# Side-chain changes in a minibinder against PagL

A binder at this site on lipid A 3-O-deacylase (PagL) from Solimonas aquatica faces mixed chemistry. Proline and tryptophan rings offer nonpolar surface, but they lie among charged side chains and exposed loop backbone, polar groups that are costly to bury without a partner.

Target sequence: MAERDSTAVWRWLAGLGMCCCAGAASAAGDSDWSAGVFVGQAVKGNLSDILPRAFTGKLDFQTAYASGVLLRYELAKPGWLSDWSQRHGWPLSSSLEFGALQMSGLTHNTELDLDWRPAITFWQPGRFQIETAWGIGLSHSFGKPWSDYEDPEHPQGYKTLFHMTPELALRNEDLPGWSLGLRLHHRSGIYGTVAPRKVGSNHVGLALMRQF

Starting binder, a 76-residue helical miniprotein: MNRYYRILFAIARLLRENNPHLSSRERWRLFRRFSRELFAEYFRDLDRARGPEEEARVYDRFLARASELVREYASE

The two are predicted to dock like this:
């Protein structure tokens, strides 16, 4: 039942994603909104395992995929954040990001994500700007989510989990409003309120965003 | 363009144009130094701006200030 409902939702989200991308390309302007797409593939391992495996070419990719749309709104920075940025000379942005993703392959579920996304620009080589971002928030699945650890006490999995999105994003002076991010889409129960510590998933992927 | 990214690219462009002999790492250190001086003033002025014309004047003051700082360094 929920899997068929998530398939229908995925079709609407894919259509919305194409409309948002087409609108962004044709109606680009100055605003605090960005929209885009995320595509990614599940990798086994916890957060600390993934980086060494990436360096050695040993990422354990799984046949579980994520694709969908992202909507981002740039927030006014609170005074304490602006003060920190000034004291340390680190250019920092703050945004709210909503994601609607369709999971496919080993599981078939729809996921909604809401994050606060601070980002720090740490290098500007040539005409590029490179930033790191660390979105944190919550992730909710409609249907059984993918997880590295299957808890026998919960055969439908844990649907609401902590969400974190470490990301490296690239912007270019000649492509105003565009950004391309290499993102780790991370779900876990690390804070204990929603799932056992080992429950969760990681998807490595790309986020392409356009200001609209 | 988002106002935040606009001022980042503006400072980076000024440094690149006036200090072509510096490496990207050295330009980044100067960028951080000048940003500490410029960002708080810009965002304070922007908070006080009433409408798009005042916002444009705030940005013009930012550019003038940034240009001054970058040129003073380049004159060594």
């Amino acid at each position: 039942m929920a899997e068929r409902d998530s398939t229908a939702v995925w079709r609407w989200l894919a259509g919305l994603g194409m409309c948002c991308c087409a609108g962004a390309a044709s109606a680009a302007g100055d605003s605090d909104w960005s929209a885009g797409v995320f595509v990614g593939q599940a990798v086994k391992g916890n957060l600390s395992d993934i980086l060494p495996r990436a360096f050695t070419g040993k990422l354990d990719f799984q046949t579980a995929y994520a694709s969908g749309v992202l909507l981002r709104y740039e927030l006014a920075k609170p005074g304490w954040l602006s003060d920190w940025s000034q004291r340390h000379g680190w250019p920092l942005s703050s945004s709210l990001e909503f994601g609607a993703l369709q999971m496919s392959g080993l599981t078939h579920n729809t996921e909604l994500d809401l994050d606060w996304r601070p980002a720090i620009t740490f290098w500007q080589p040539g005409r590029f700007q490179i930033e790191t971002a660390w979105g944190i928030g919550l992730s909710h699945s409609f249907g059984k989510p993918w997880s590295d650890y299957e808890d026998p006490e919960h055969p439908q999995g844990y649907k609401t989990l902590f969400h974190m999105t470490p990301e490296l994003a690239l912007r270019n002076e000649d492509l105003p409003g565009w950004s391309l991010g290499l993102r780790l889409h991370h779900r876990s129960g690390i804070y204990g309120t929603v799932a056992p510590r080992k429950v969760g998933s990681n998807h490595v992927g790309l986020a392409l965003m356009r200001q609209f | 363009m988002n106002r935040y990214y606009r001022i980042l690219f503006a400072i980076a462009r000024l440094l690149r144009e006036n200090n072509p002999h510096l490496s990207s790492r050295e330009r980044w250190r100067l960028f951080r130094r000048f940003s500490r001086e410029l960002f708080a003033e810009y965002f304070r002025d922007l908070d006080r701006a009433r409408g798009p014309e005042e916002e444009a004047r705030v940005y013009d003051r930012f550019l003038a200030r940034a240009s001054e700082l970058v040129r003073e360094y380049a004159s060594e």

All structures are computed, and the effect of each change is inferred from a model's assessment of the interface, not from measurement. Each variant is built on and compared with the baseline, the best design up to that point. Changes always refer to binder residues.

## R25->K and R32->K

With both helix 2 arginines changed to lysine, the modelled interaction gets weaker. Position 25 has no steady target contact in either form. K32 still lies against target G89 and W90 but loses the hydrogen bond to the H88 backbone, which arginine's longer, branched tip may reach more easily.

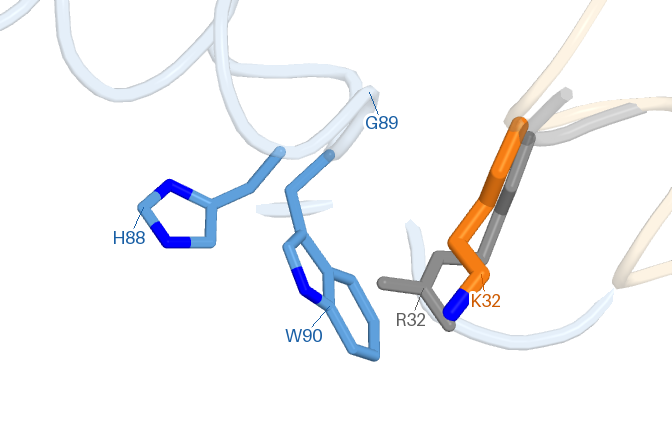
R32->K beside target H88, G89 and W90, with the old side chain gray, the new one orange and target residues blue. In every panel, a dashed line is a polar contact in that particular model; the description keeps to bonds found in a majority of the models.

## R16->W and A40->N

Predicted binding is greatly reduced by this pair, and the model cannot place the binder with confidence. In the baseline, R16 of helix 1 forms a salt bridge with target E173 and bonds to the G126 backbone, despite the nearby positive R127. A40 of helix 2 rests against target Q86. Tryptophan cannot supply the salt bridge, although the larger, polar N40 may also contribute.

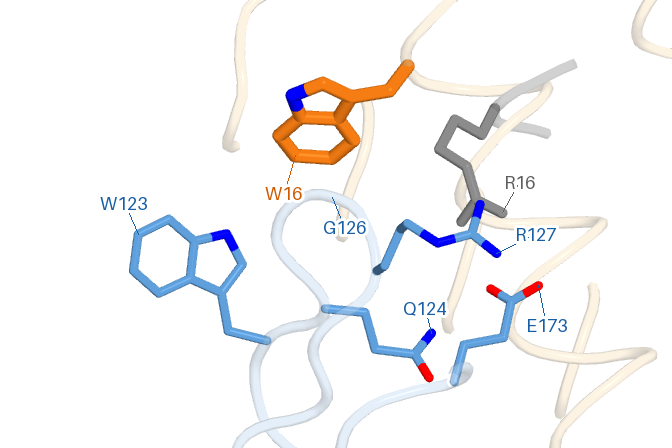
R16->W laid onto the baseline pose, near target G126, R127 and E173.

## M1->S and R36->K

Together, these changes are computed to be favorable and enter the baseline. At the N-terminus, S1 gives up methionine's contact with target P176 and only grazes the region around D32 and Q211. In helix 2, K36 stays against target H88 and G89 but drops arginine's bond to the R87 backbone. These contacts do not explain the gain.

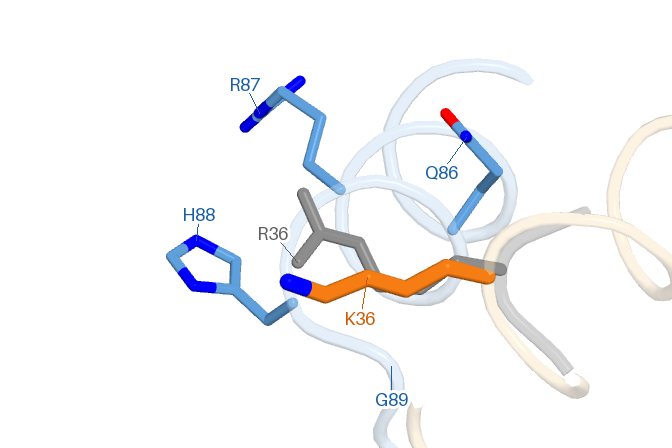
R36->K beside target Q86, R87, H88 and G89.

## S1->N and S24->N

Predicted binding is essentially unchanged with asparagine at both positions, so the baseline stays. Residue 1 remains marginal to the interface. In helix 2, position 24 trades a hydrogen bond to target W123 for contact with P125 and a bond to the G126 backbone, possibly an even exchange.

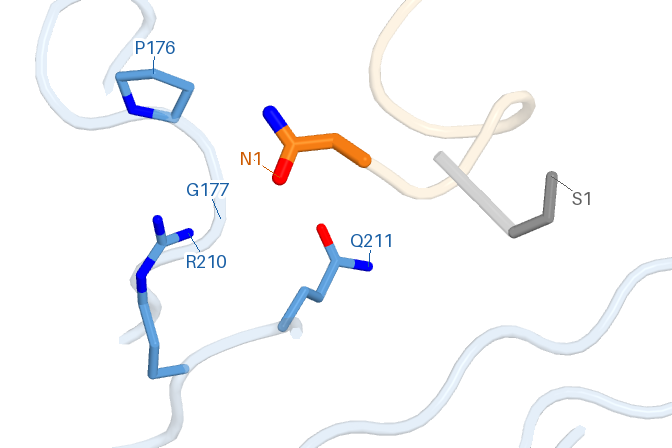
S1->N near target P176, R210 and Q211, with the old binder laid onto the new pose.

## R3->N and W28->D

This variant is less likely to bind, by the model. Position 3, in helix 1, has no steady contact before or after. W28, in helix 2, covers target W90 and T121 through Q124 and bonds to the F122 backbone. Aspartate finds hydrogen bonds to target W123 and the Q124 backbone, but these probably cannot make up for the broad surface of the indole ring.

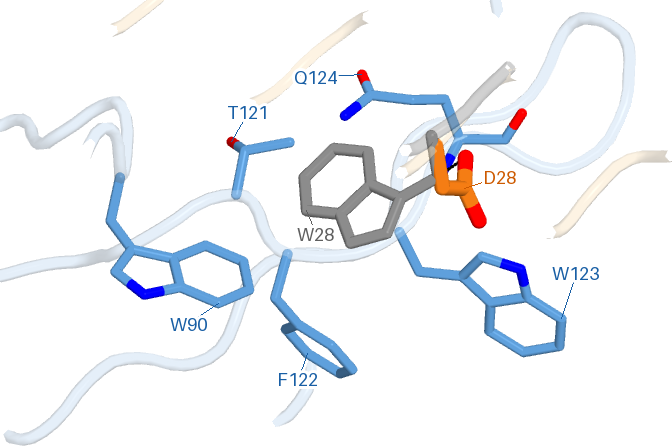
W28->D beside target W90 and T121 through Q124.

## R3->Y and S24->D

The modelled interaction gets stronger, and both changes are carried forward. Y3 has no steady target contact. D24 replaces serine's hydrogen bond to target W123 with packing against W123 and P125 and a bond to the G126 backbone. N24 made similar contacts without a gain, so the benefit may lie in the negative charge, the closer fit to W123 or an indirect effect of Y3.

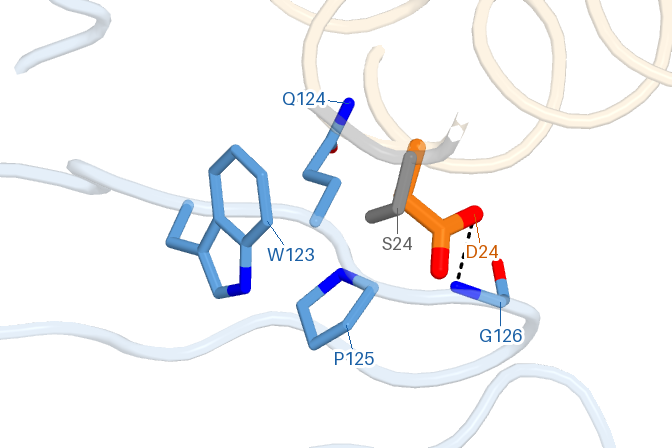
S24->D beside target W123, P125 and G126.

## F9->Y and D24->S

Adding a hydroxyl at position 9 while restoring S24 is computed to be unfavorable. In helix 1, F9 lies across target Q129, R171, N172 and E173. Tyrosine gains a bond to the N172 backbone but loses the R171 contact. S24 keeps only its contact with target W123. The result is consistent with a useful D24, though either change could be responsible.

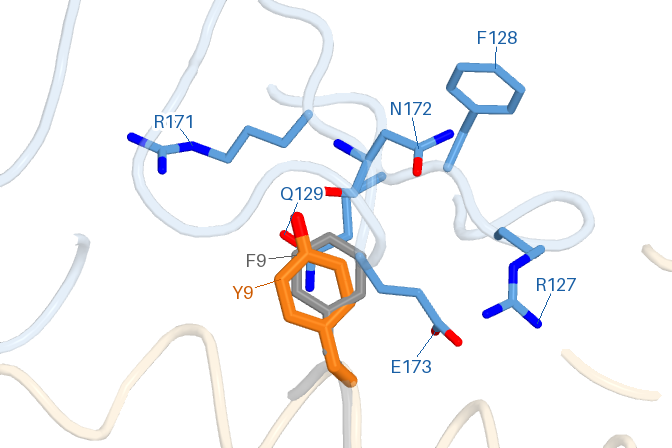
F9->Y beside target Q129, R171, N172 and E173.

## Y4->F and R13->E

These helix 1 changes make the modelled interaction far weaker, leaving no reliable bound arrangement. Phenylalanine lacks the hydroxyl with which Y4 bonds to the backbone of target P91 and L92. Glutamate puts a negative charge where R13 forms a salt bridge with target E173. Both losses are plausible causes, and the variant does not separate them.

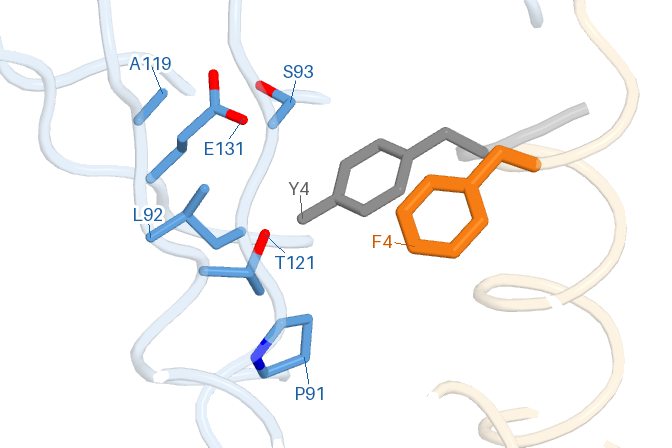
Y4->F laid onto the baseline pose, near target P91, L92 and S93.

## F31->W and R32->S

Predicted binding is sharply reduced when these helix 2 neighbors change. W31 keeps phenylalanine's contact with target P91 but not with Q124, and the short S32 reaches neither the H88 backbone nor W90. Binder W28 also loses target W90, T121 and Q124, suggesting that the disturbance spreads along the helix.

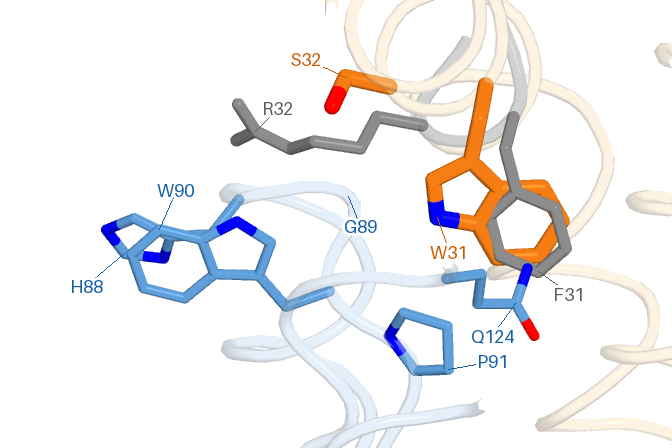
F31->W and R32->S beside target H88, W90, P91 and Q124.

## Y4->L and S35->D

The model rates this variant as less likely to bind. L4 touches target S93 but loses tyrosine's packing and backbone bonds at P91 and L92. In helix 2, D35 loses serine's contact with target G89, perhaps because a carboxylate suits that loop backbone poorly. Binder D24 and K36 also lose contact with target W123 and H88, respectively.

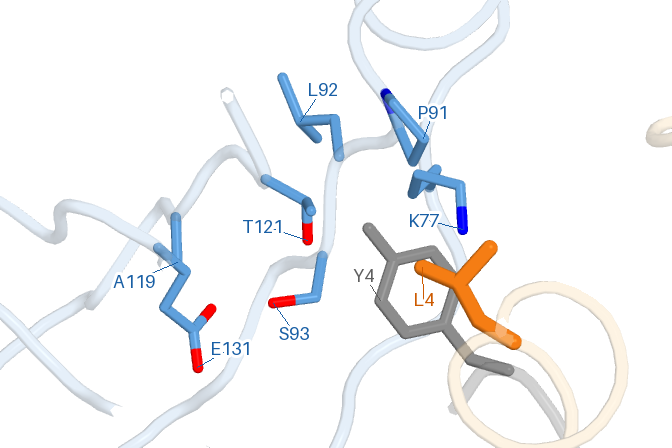
Y4->L beside target P91, L92 and S93.

## E55->R

This single charge reversal in helix 3 improves predicted binding and joins the baseline. E55 has no steady target contact, whereas R55 forms a salt bridge with target D32. With target D30 also nearby, a positive side chain plausibly suits this acidic loop. Elsewhere, binder Y5 gains a hydrogen bond to target R171, while binder N2 and D24 lose contacts with target D32 and W123, respectively.

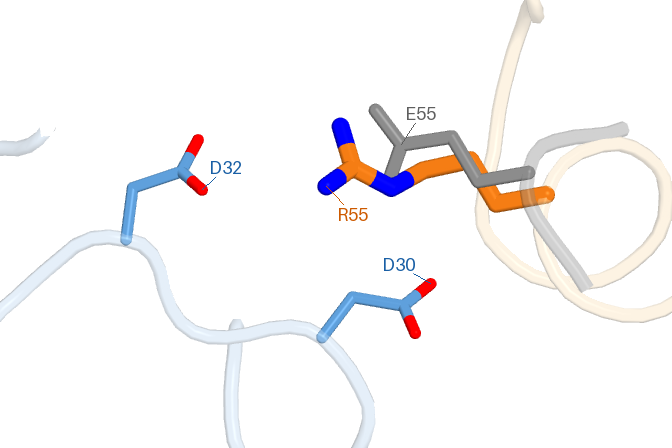
E55->R beside target D30 and D32.

## K36->R and F43->Q

With these helix 2 changes, the modelled interaction gets weaker. K36 sits against target H88 and G89, whereas R36 only skims Q86 through G89. Q43 still meets target K77, but offers less nonpolar surface than phenylalanine to that lysine's hydrocarbon chain. The bond from binder Y5 to target R171 also disappears.

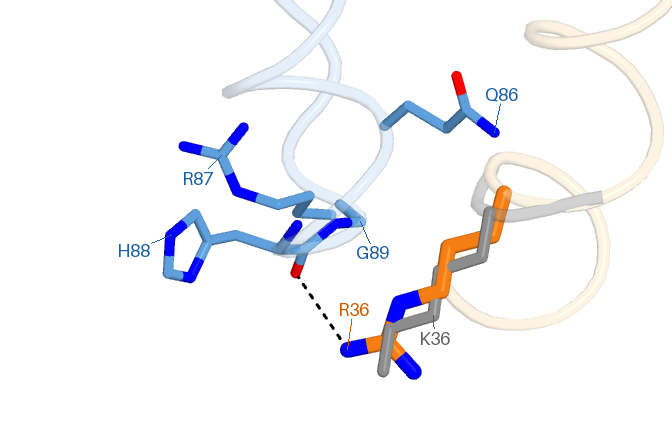
K36->R beside target Q86, R87, H88 and G89.

## A12->Q and F43->Q

This combination is computed to be unfavorable. In helix 1, A12 only brushes target Q124, while Q12 lies against it and bonds to the backbone of Q124, G126 and F128. Q43 again retains target K77, and binder S35 loses its bond to the target G89 backbone. Added hydrogen bonds thus do not guarantee a gain. F43->Q is a suspect in both variants that carry it, but is never tested alone.

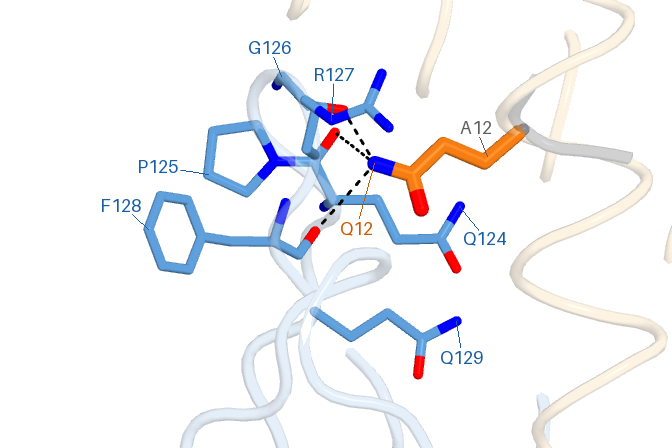
A12->Q beside target Q124, G126 and F128.

## Y3->R and E37->R

Predicted binding is reduced with these two arginines. Y3 lightly touches target D30, while R3 makes no steady contact, and position 37 in helix 2 makes none in either form. Binder Y5 shifts its hydrogen bond from target R171 to S93. Direct contacts explain little here, though added positive charge is evidently not enough.

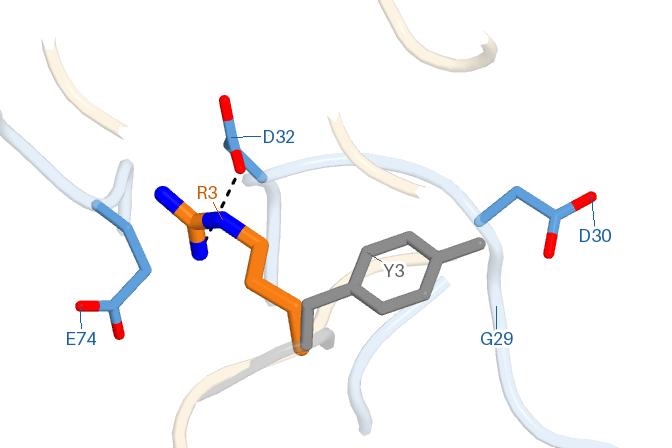
Y3->R near target G29, D30, D32 and E74.

## F31->Y and R32->L

The modelled interaction becomes much weaker with this pair. Y31 preserves the contacts with target P91 and Q124. L32 keeps target W90 but loses G89 and cannot hydrogen-bond to the H88 backbone. Binder Y5 again switches from target R171 to S93. Every replacement of R32 loses the H88 bond and fares worse, which suggests that the bond matters, although each comes with another change.

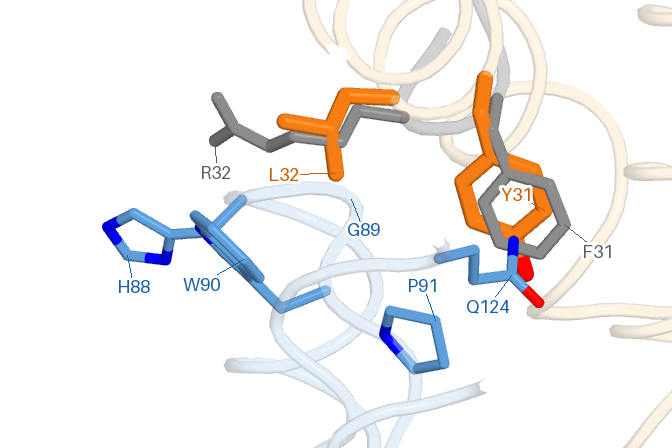
F31->Y and R32->L beside target H88, G89, W90, P91 and Q124.

## What the predictions favor at this site

The best design carries M1->S, R3->Y, S24->D, R36->K and E55->R. Its modelled interface is confident, and its predicted binding is greatly improved over the start.

Final binder: SNYYYRILFAIARLLRENNPHLSDRERWRLFRRFSKELFAEYFRDLDRARGPEERARVYDRFLARASELVREYASE

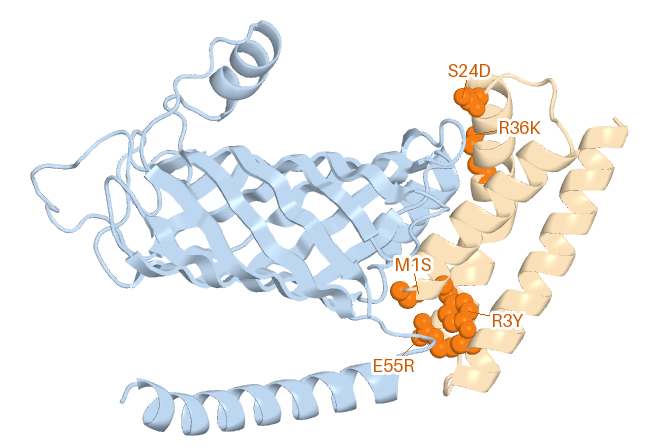
The final complex, with the target pale blue, the binder pale orange and side chains that differ from the start as orange spheres.

The predictions favor an aromatic core on the binder: Y4, F31 and F39 around target P91, W28 across target T121 through Q124, and F9 over target Q129 and R171 through E173. Tyrosine at 4 and arginine at 32 combine packing with hydrogen bonds to the target backbone, while binder Y5 bonds to target E131 and R171.

Around that core, the model favors positive side chains facing acidic ones: binder R13 and R16 at target E173, and R55 at target D32. Only R55 is supported by an isolated change. More tentatively, it prefers binder D24 beside target P125 and G126, a small S35 and K36 along the target G89 loop, and F43 against target K77.

The predictions argue against replacing R32, removing the Y4 hydroxyl or the positive charges facing target E173, and trading broad aromatic packing for small polar groups, even where new hydrogen bonds form.